# Nanobody variants against a Petrotoga YkoF domain protein

The target is a putative thiamin/hydroxymethyl pyrimidine-binding YkoF domain protein from Petrotoga, possibly one domain of the full protein. The site is a mostly helical surface bordered by a strand and loops.

Target sequence: MLDGTNNETKKVCDFSCSMALYPLGTDDYVRIISDAIIKLRELKNIEITVGKMNTVVKGSKEDIFKAMNLITDEAQKRGSFALNITISNVCGLT

Starting nanobody, 113 residues: QVQLQESGGGLVQAGGSLRLSCAASGNISSIFIIGWYRQAPGKEREFVAAIDEEDRTFYADSVKGRFTISRDNAKNTVYLQMNSLKPEDTAVYYCASNYAAYWGQGTQVTVSS

Predicted starting complex, target first:
Amino acid sequence: MLDGTNNETKKVCDFSCSMALYPLGTDDYVRIISDAIIKLRELKNIEITVGKMNTVVKGSKEDIFKAMNLITDEAQKRGSFALNITISNVCGLT
Amino acid sequence: QVQLQESGGGLVQAGGSLRLSCAASGNISSIFIIGWYRQAPGKEREFVAAIDEEDRTFYADSVKGRFTISRDNAKNTVYLQMNSLKPEDTAVYYCASNYAAYWGQGTQVTVSS
Repeated sequence: MLDGTNNETKKVCDFSCSMALYPLGTDDYVRIISDAIIKLRELKNIEITVGKMNTVVKGSKEDIFKAMNLITDEAQKRGSFALNITISNVCGLT
Repeated sequence: QVQLQESGGGLVQAGGSLRLSCAASGNISSIFIIGWYRQAPGKEREFVAAIDEEDRTFYADSVKGRFTISRDNAKNTVYLQMNSLKPEDTAVYYCASNYAAYWGQGTQVTVSS
């Protein structure tokens, strides 16, 4: 409506999810975060962008929640952690 | 996009040394951490070492004291100096950046007894 043509790419825009994993009480955090990212890349039908401050996952609602389960499961194996999550149904918001 | 190209792999006797290189190209300003993983036949890929933009270094326990990661910003190249090599260090070594978001093709290191 406000944009005279709806961009066709926006019709496949599902959810975006920003995740920031903070392993606590360890000097081993680079390995822990990297291992989690490796596992996350095994998921299909998601787009992953790894940044300095967070990792953004885009995909269906189902796949976003799979990604969150996976990250928490991997982090739990390694010890204490905090995980900041922001979910949006608007593509490009993170 | 970031492209990573490894070199320096080969065959070496136990106790020997080898230096791996990883040349980065493309959007290199986006790299905030870069390092090495390795994968032996039948095993999971494992973290070896990394260096961040503040020159902090991180090592797997199995390589501490034997391996040293460094970089040359003028050449956009990261090095892994591997000393006191053991047969269990035999693996394909992969350069990887930004928490394993980008990977090289790998270089074979074989340590004979």

Numbering runs sequentially along each chain and follows no antibody scheme. Every structure here is predicted, and every binding outcome is computed from those structures rather than measured.

At the start, the binder's CDR3 meets target Val30, Ile33, Ser34, Ile38, Arg41 and Val50. CDR1 and CDR2 reach the target around Val30 and Lys52, and framework aromatics rest on the helical surface. Each variant is made from, and compared with, the parent sequence, meaning the best design so far. All swaps are in the binder.

## 1. Positions 32 and 99

With tryptophan in place of Phe32 (CDR1) and phenylalanine in place of Tyr99 (CDR3), the variant is predicted to bind more weakly. Both rings keep the old contacts, and Phe99 adds target Ile37. However, binder Ala100 leaves target Ile38, and binder Ala101 loses target Val50 and its backbone hydrogen bond to Arg41. Either swap may have shifted CDR3.

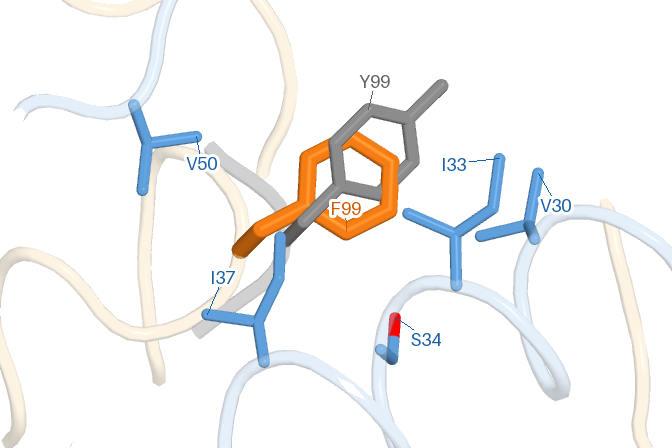
Phenylalanine (orange) in place of Tyr99 (gray), with target Val30, Ile33, Ser34, Ile37 and Val50 in blue. Dashes in these pictures mark polar contacts in a single prediction; the text follows the consensus of the predictions, so the two can differ.

## 2. Positions 28 and 54

Threonine in place of Ile28 (CDR1) and aspartate in place of Glu54 (CDR2) are predicted to be harmless but bring no gain. Neither position steadily touches the target before or after, and the parent sequence stays.

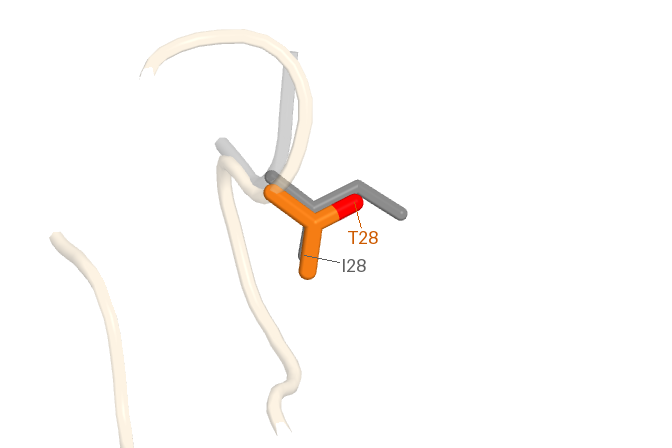
Threonine in place of Ile28, with no target residue near enough to draw.

## 3. Positions 99 and 101

Lysine in place of Tyr99 and glycine in place of Ala101 are predicted to destabilize the complex severely. In the parent, the ring lies against target Val30, Ile33, Ser34 and Val50, and the alanine also touches Val50. The variant cannot be placed reliably, so lost packing and a looser CDR3 are only possible explanations.

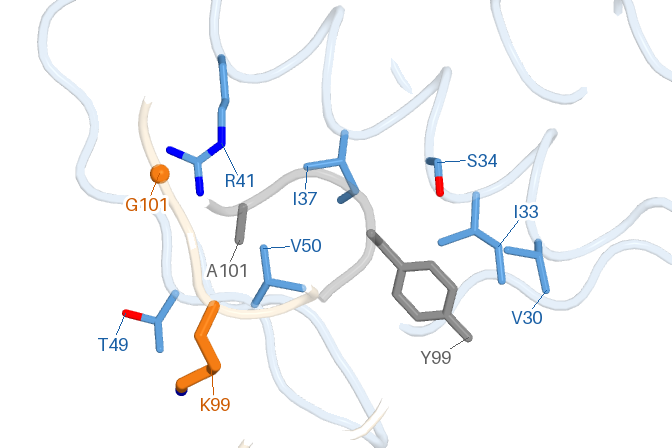
Lysine in place of Tyr99 and glycine in place of Ala101, laid onto the parent's pose near target Ile33, Ser34, Arg41 and Val50.

## 4. Positions 32 and 58

With glutamate in place of Phe32 and tryptophan in place of Phe58 (CDR2), the modelled interface deteriorates. Glu32 hydrogen-bonds to the backbone of target Lys52 but gives up Gly51, while Trp58 covers target Tyr29 and Val30 as before. The new bond may not repay the lost ring, though the bulkier tryptophan could also contribute.

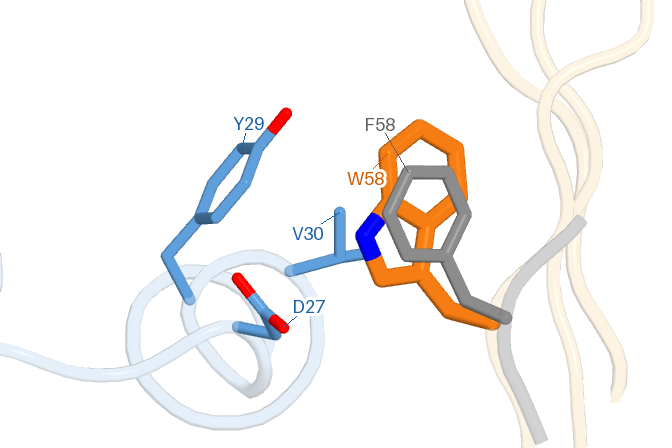
Tryptophan in place of Phe58, beside target Asp27, Tyr29 and Val30.

## 5. Positions 53 and 99

Aspartate in place of Glu53 (CDR2), paired with serine in place of Tyr99, is computed to be unfavorable. The shorter acid keeps the salt bridge to target Lys52. Serine reaches only target Ser34, and binder Ala101 loses its bond to target Arg41, which suggests the cost lies in CDR3.

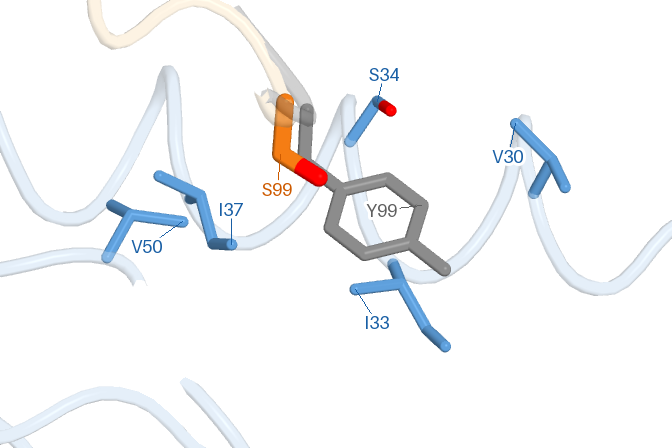
Serine in place of Tyr99, with target Val30, Ile33, Ser34, Ile37 and Val50.

## 6. Positions 32 and 99

A variant with leucine in place of Phe32 and glycine in place of Tyr99 is predicted to bind far more weakly. No trustworthy arrangement of the complex emerges. Removing both rings plausibly costs packing at target Gly51 and Lys52 and along the helical surface.

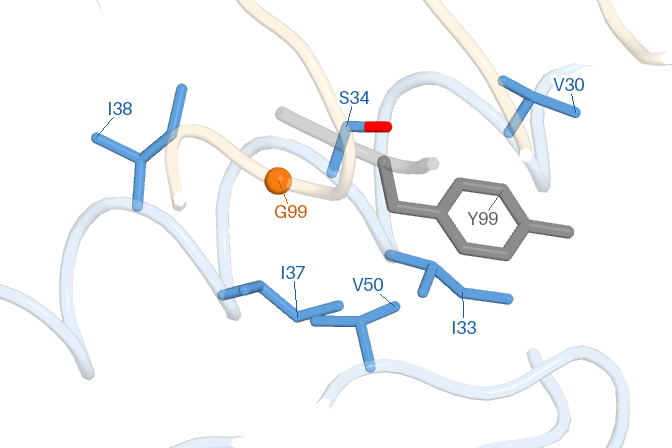
Glycine in place of Tyr99, near target Val30, Ile33, Ser34 and Val50.

## 7. Positions 58 and 100

Lysine in place of Phe58 and asparagine in place of Ala100 (CDR3) are predicted to be very harmful. The parent's ring touches target Tyr29 and Val30, and its alanine touches target Ile38. The variant's position is too uncertain to show what replaces these contacts.

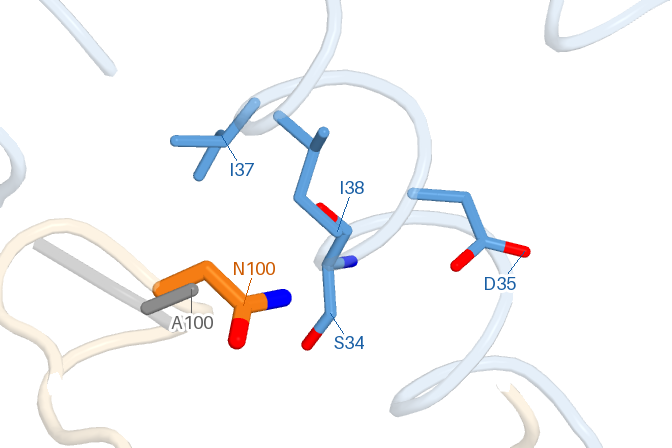
Asparagine in place of Ala100, beside target Ser34, Asp35, Ile37 and Ile38.

## 8. Positions 58 and 100

With glutamate in place of Phe58 and glycine in place of Ala100, the modelled interface improves. Glu58 hydrogen-bonds to the backbone of target Tyr29, Val30 and Arg31. The first turn of a helix exposes NH groups that suit a carboxylate, which may outweigh having target Asp28 close to both Glu58 and binder Asp61.

CDR3 also rearranges. The backbones of binder Asn98, Tyr99 and Gly100 now bond to target Arg41, replacing the bond from Ala101, although the loop loses some packing. Glycine's flexibility may permit this. Neither swap can be credited alone, and both enter the parent sequence.

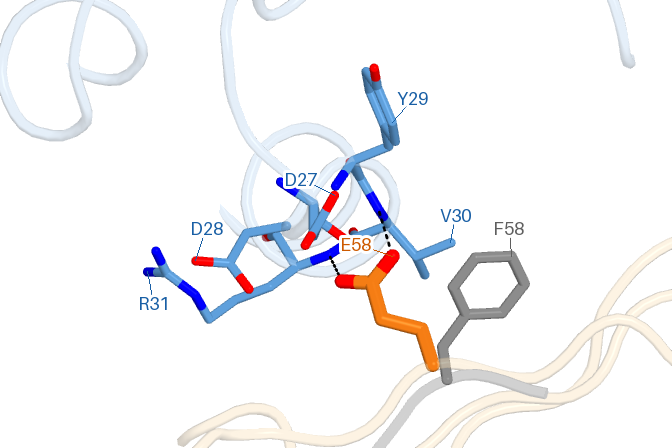
Glutamate in place of Phe58, with target Asp28, Tyr29, Val30 and Arg31.

## 9. Positions 58 and 99

Tyrosine in place of Glu58 and aspartate in place of Tyr99 are computed to be strongly unfavorable. Tyr58 rests on target Tyr29 and Val30 without the backbone hydrogen bonds. Asp99 bonds to target Ser34 but loses target Ile33 and Val50, while binder Ile33 and Tyr37 also shed contacts. Both swaps may contribute.

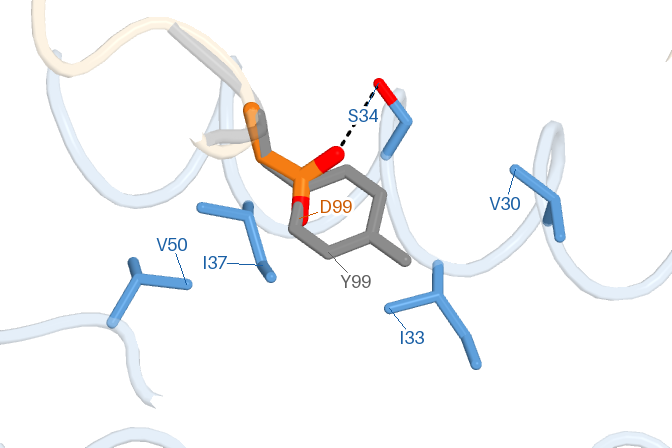
Aspartate in place of Tyr99, near target Ile33, Ser34, Ile37 and Val50.

## 10. Position 101

Aspartate in place of Ala101 is predicted to stabilize the complex. The alanine only grazes target Arg41, whereas aspartate forms a salt bridge with it. This lone swap owns the gain, probably through charge pairing, and joins the parent sequence.

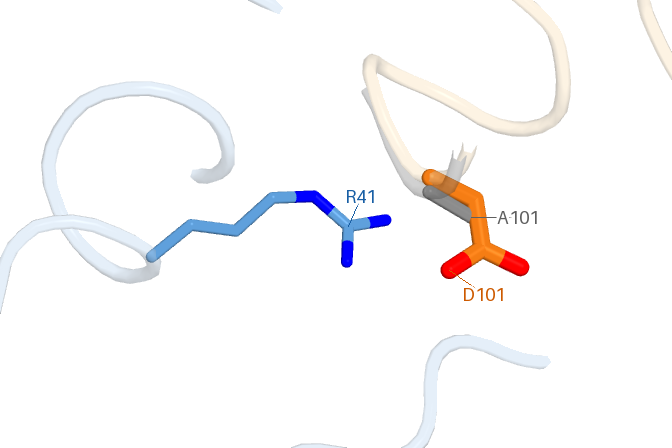
Aspartate in place of Ala101, beside target Arg41.

## 11. Positions 33 and 101

With tyrosine in place of Ile33 (CDR1) and proline in place of Asp101, the nanobody is predicted to bind much more weakly. Its placement is unreliable, so the new contacts are unknown. Proline cannot keep the salt bridge to target Arg41, and tyrosine may be too large where isoleucine meets target Val30.

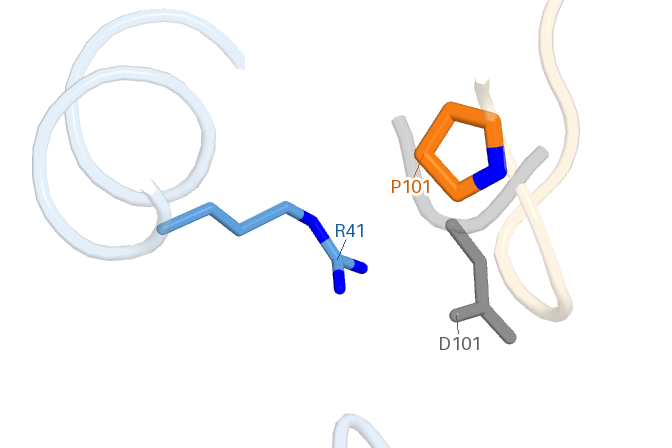
Proline in place of Asp101, laid onto the parent's pose beside target Arg41.

## 12. Positions 32 and 101

Given histidine in place of Phe32 and serine in place of Asp101, the modelled interface deteriorates sharply. Histidine still lies on target Gly51 and Lys52, while serine trades the salt bridge with target Arg41 for a hydrogen bond. Lost charge and a more polar ring may both matter, but packing increases elsewhere, so the contacts do not fully explain the drop.

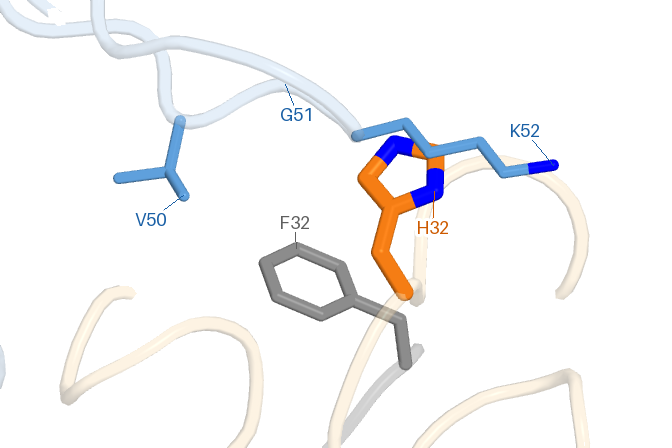
Histidine in place of Phe32, with target Val50, Gly51 and Lys52.

## 13. Position 101

Lysine in place of Asp101 is predicted to be harmful. The salt bridge disappears, and lysine hardly reaches the similarly charged target Arg41. This single swap supports a preference for an acid here.

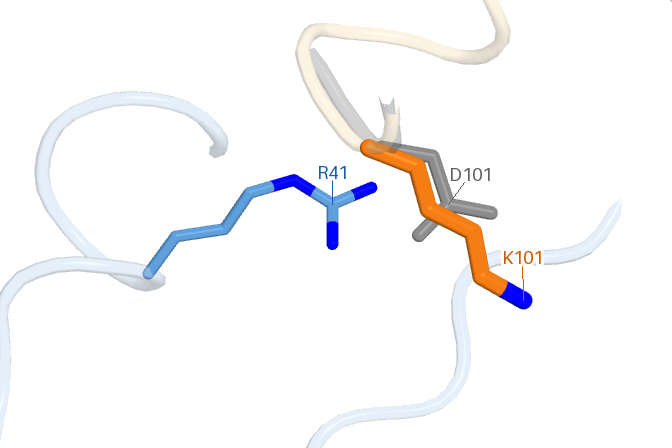
Lysine in place of Asp101, near target Arg41.

## 14. Positions 32 and 99

Glutamate in place of Phe32 and asparagine in place of Tyr99 are predicted to destabilize the complex greatly. The parent's rings cover target Gly51 and Lys52 and target Ile33, Ser34 and Ile37, respectively. Smaller polar groups probably cover these surfaces poorly, but there is no dependable model to confirm it.

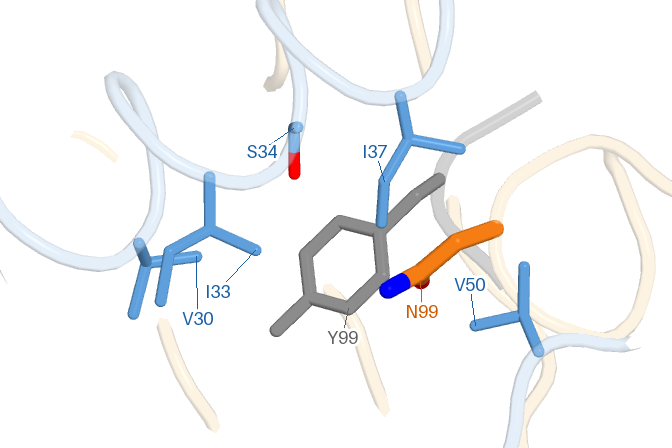
Asparagine in place of Tyr99, with target Ile33, Ser34, Ile37 and Val50.

## 15. Positions 32 and 58

Threonine in place of Phe32, together with phenylalanine in place of Glu58, is computed to be highly unfavorable. Threonine keeps target Lys52 but loses Gly51. Phe58 touches target Tyr29 and Val30 but cannot hydrogen-bond to their backbone, again suggesting that packing alone is a poor substitute for the carboxylate.

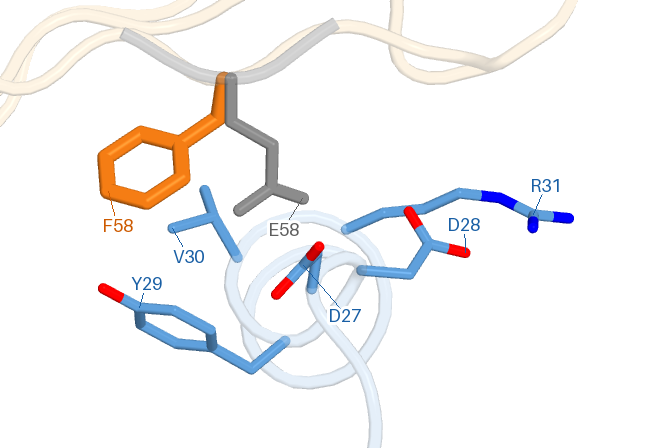
Phenylalanine in place of Glu58, beside target Asp28, Tyr29, Val30 and Arg31.

## 16. Positions 53 and 99

With aspartate in place of Glu53 and arginine in place of Tyr99, the variant is predicted to bind more tightly. Asp53 preserves the salt bridge to target Lys52. Arg99 keeps the tyrosine's contacts and adds target Val50 and a hydrogen bond to target Ser34, although binder Tyr37 leaves that serine.

Arginine's long aliphatic stem and polar tip may suit this mixed surface. Variant 5 pairs Asp53 with serine and fares worse than its parent, hinting that arginine matters more, but neither swap is isolated. Both pass into the parent sequence.

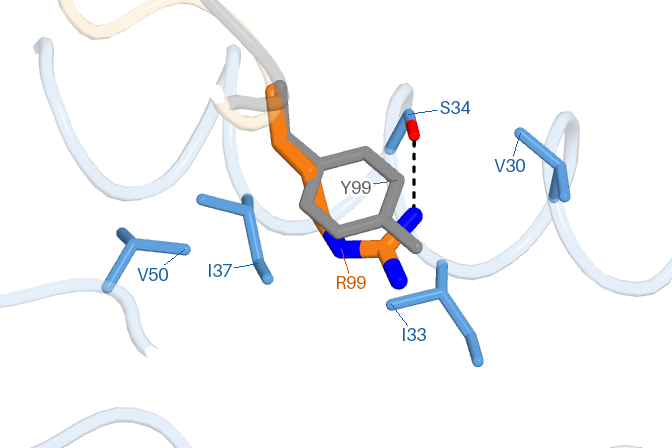
Arginine in place of Tyr99, among target Val30, Ile33, Ser34, Ile37 and Val50.

## 17. Position 59

Serine in place of Tyr59 (CDR2) leaves predicted binding essentially unchanged. Neither side chain makes a lasting contact with the target, and the swap is not kept.

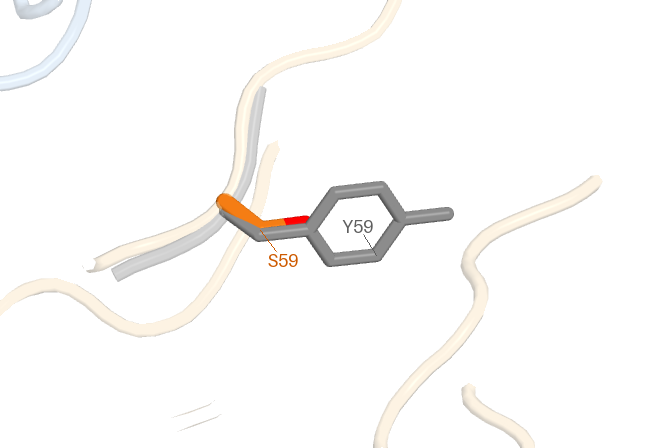
Serine in place of Tyr59, with no target residue close enough to show.

## The resulting design and what the target favors

Variant 16 is the best overall and is predicted to bind far more tightly than the start, with a confidently modelled interface. It carries Asp53, Glu58, Arg99, Gly100 and Asp101.

Final sequence: QVQLQESGGGLVQAGGSLRLSCAASGNISSIFIIGWYRQAPGKEREFVAAIDDEDRTEYADSVKGRFTISRDNAKNTVYLQMNSLKPEDTAVYYCASNRGDYWGQGTQVTVSS

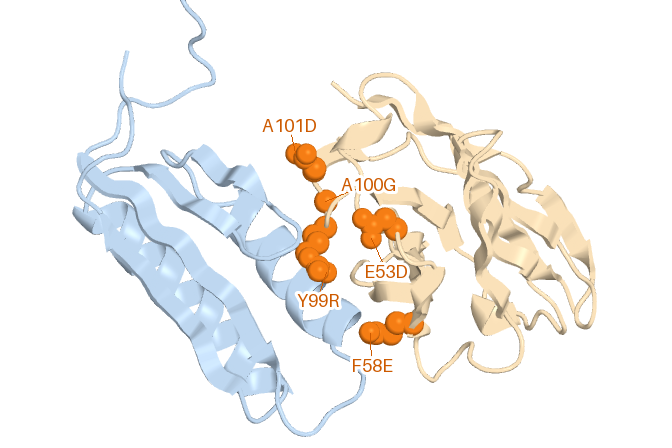
The whole final complex, with the target pale blue, the binder pale orange and side chains that differ from the start as orange spheres.

The predictions favor well-placed acids on the binder: Glu58 against the backbone of target Tyr29 to Arg31, Asp101 against target Arg41, and an acid at 53 against target Lys52, joined by Glu54 in the final model. Of the retained swaps, only Asp101 is tested alone.

In CDR3 they favor glycine at 100, where the loop's backbone engages target Arg41, and a large residue at 99 that spans target Ile33, Ser34 and Ile37, preferably arginine or otherwise tyrosine. Binder Phe32 on target Gly51 and Lys52, binder Ile33 and Phe47 on target Val30, and binder Tyr37 and Trp103 on target Ile38 supply the surrounding packing.

The predictions disfavor removing the acid at 58 or 101, replacing Phe32, and putting small residues, lysine or phenylalanine at 99, although most of this evidence comes from paired swaps. Changes at binder positions with no steady target contact offer no predicted gain.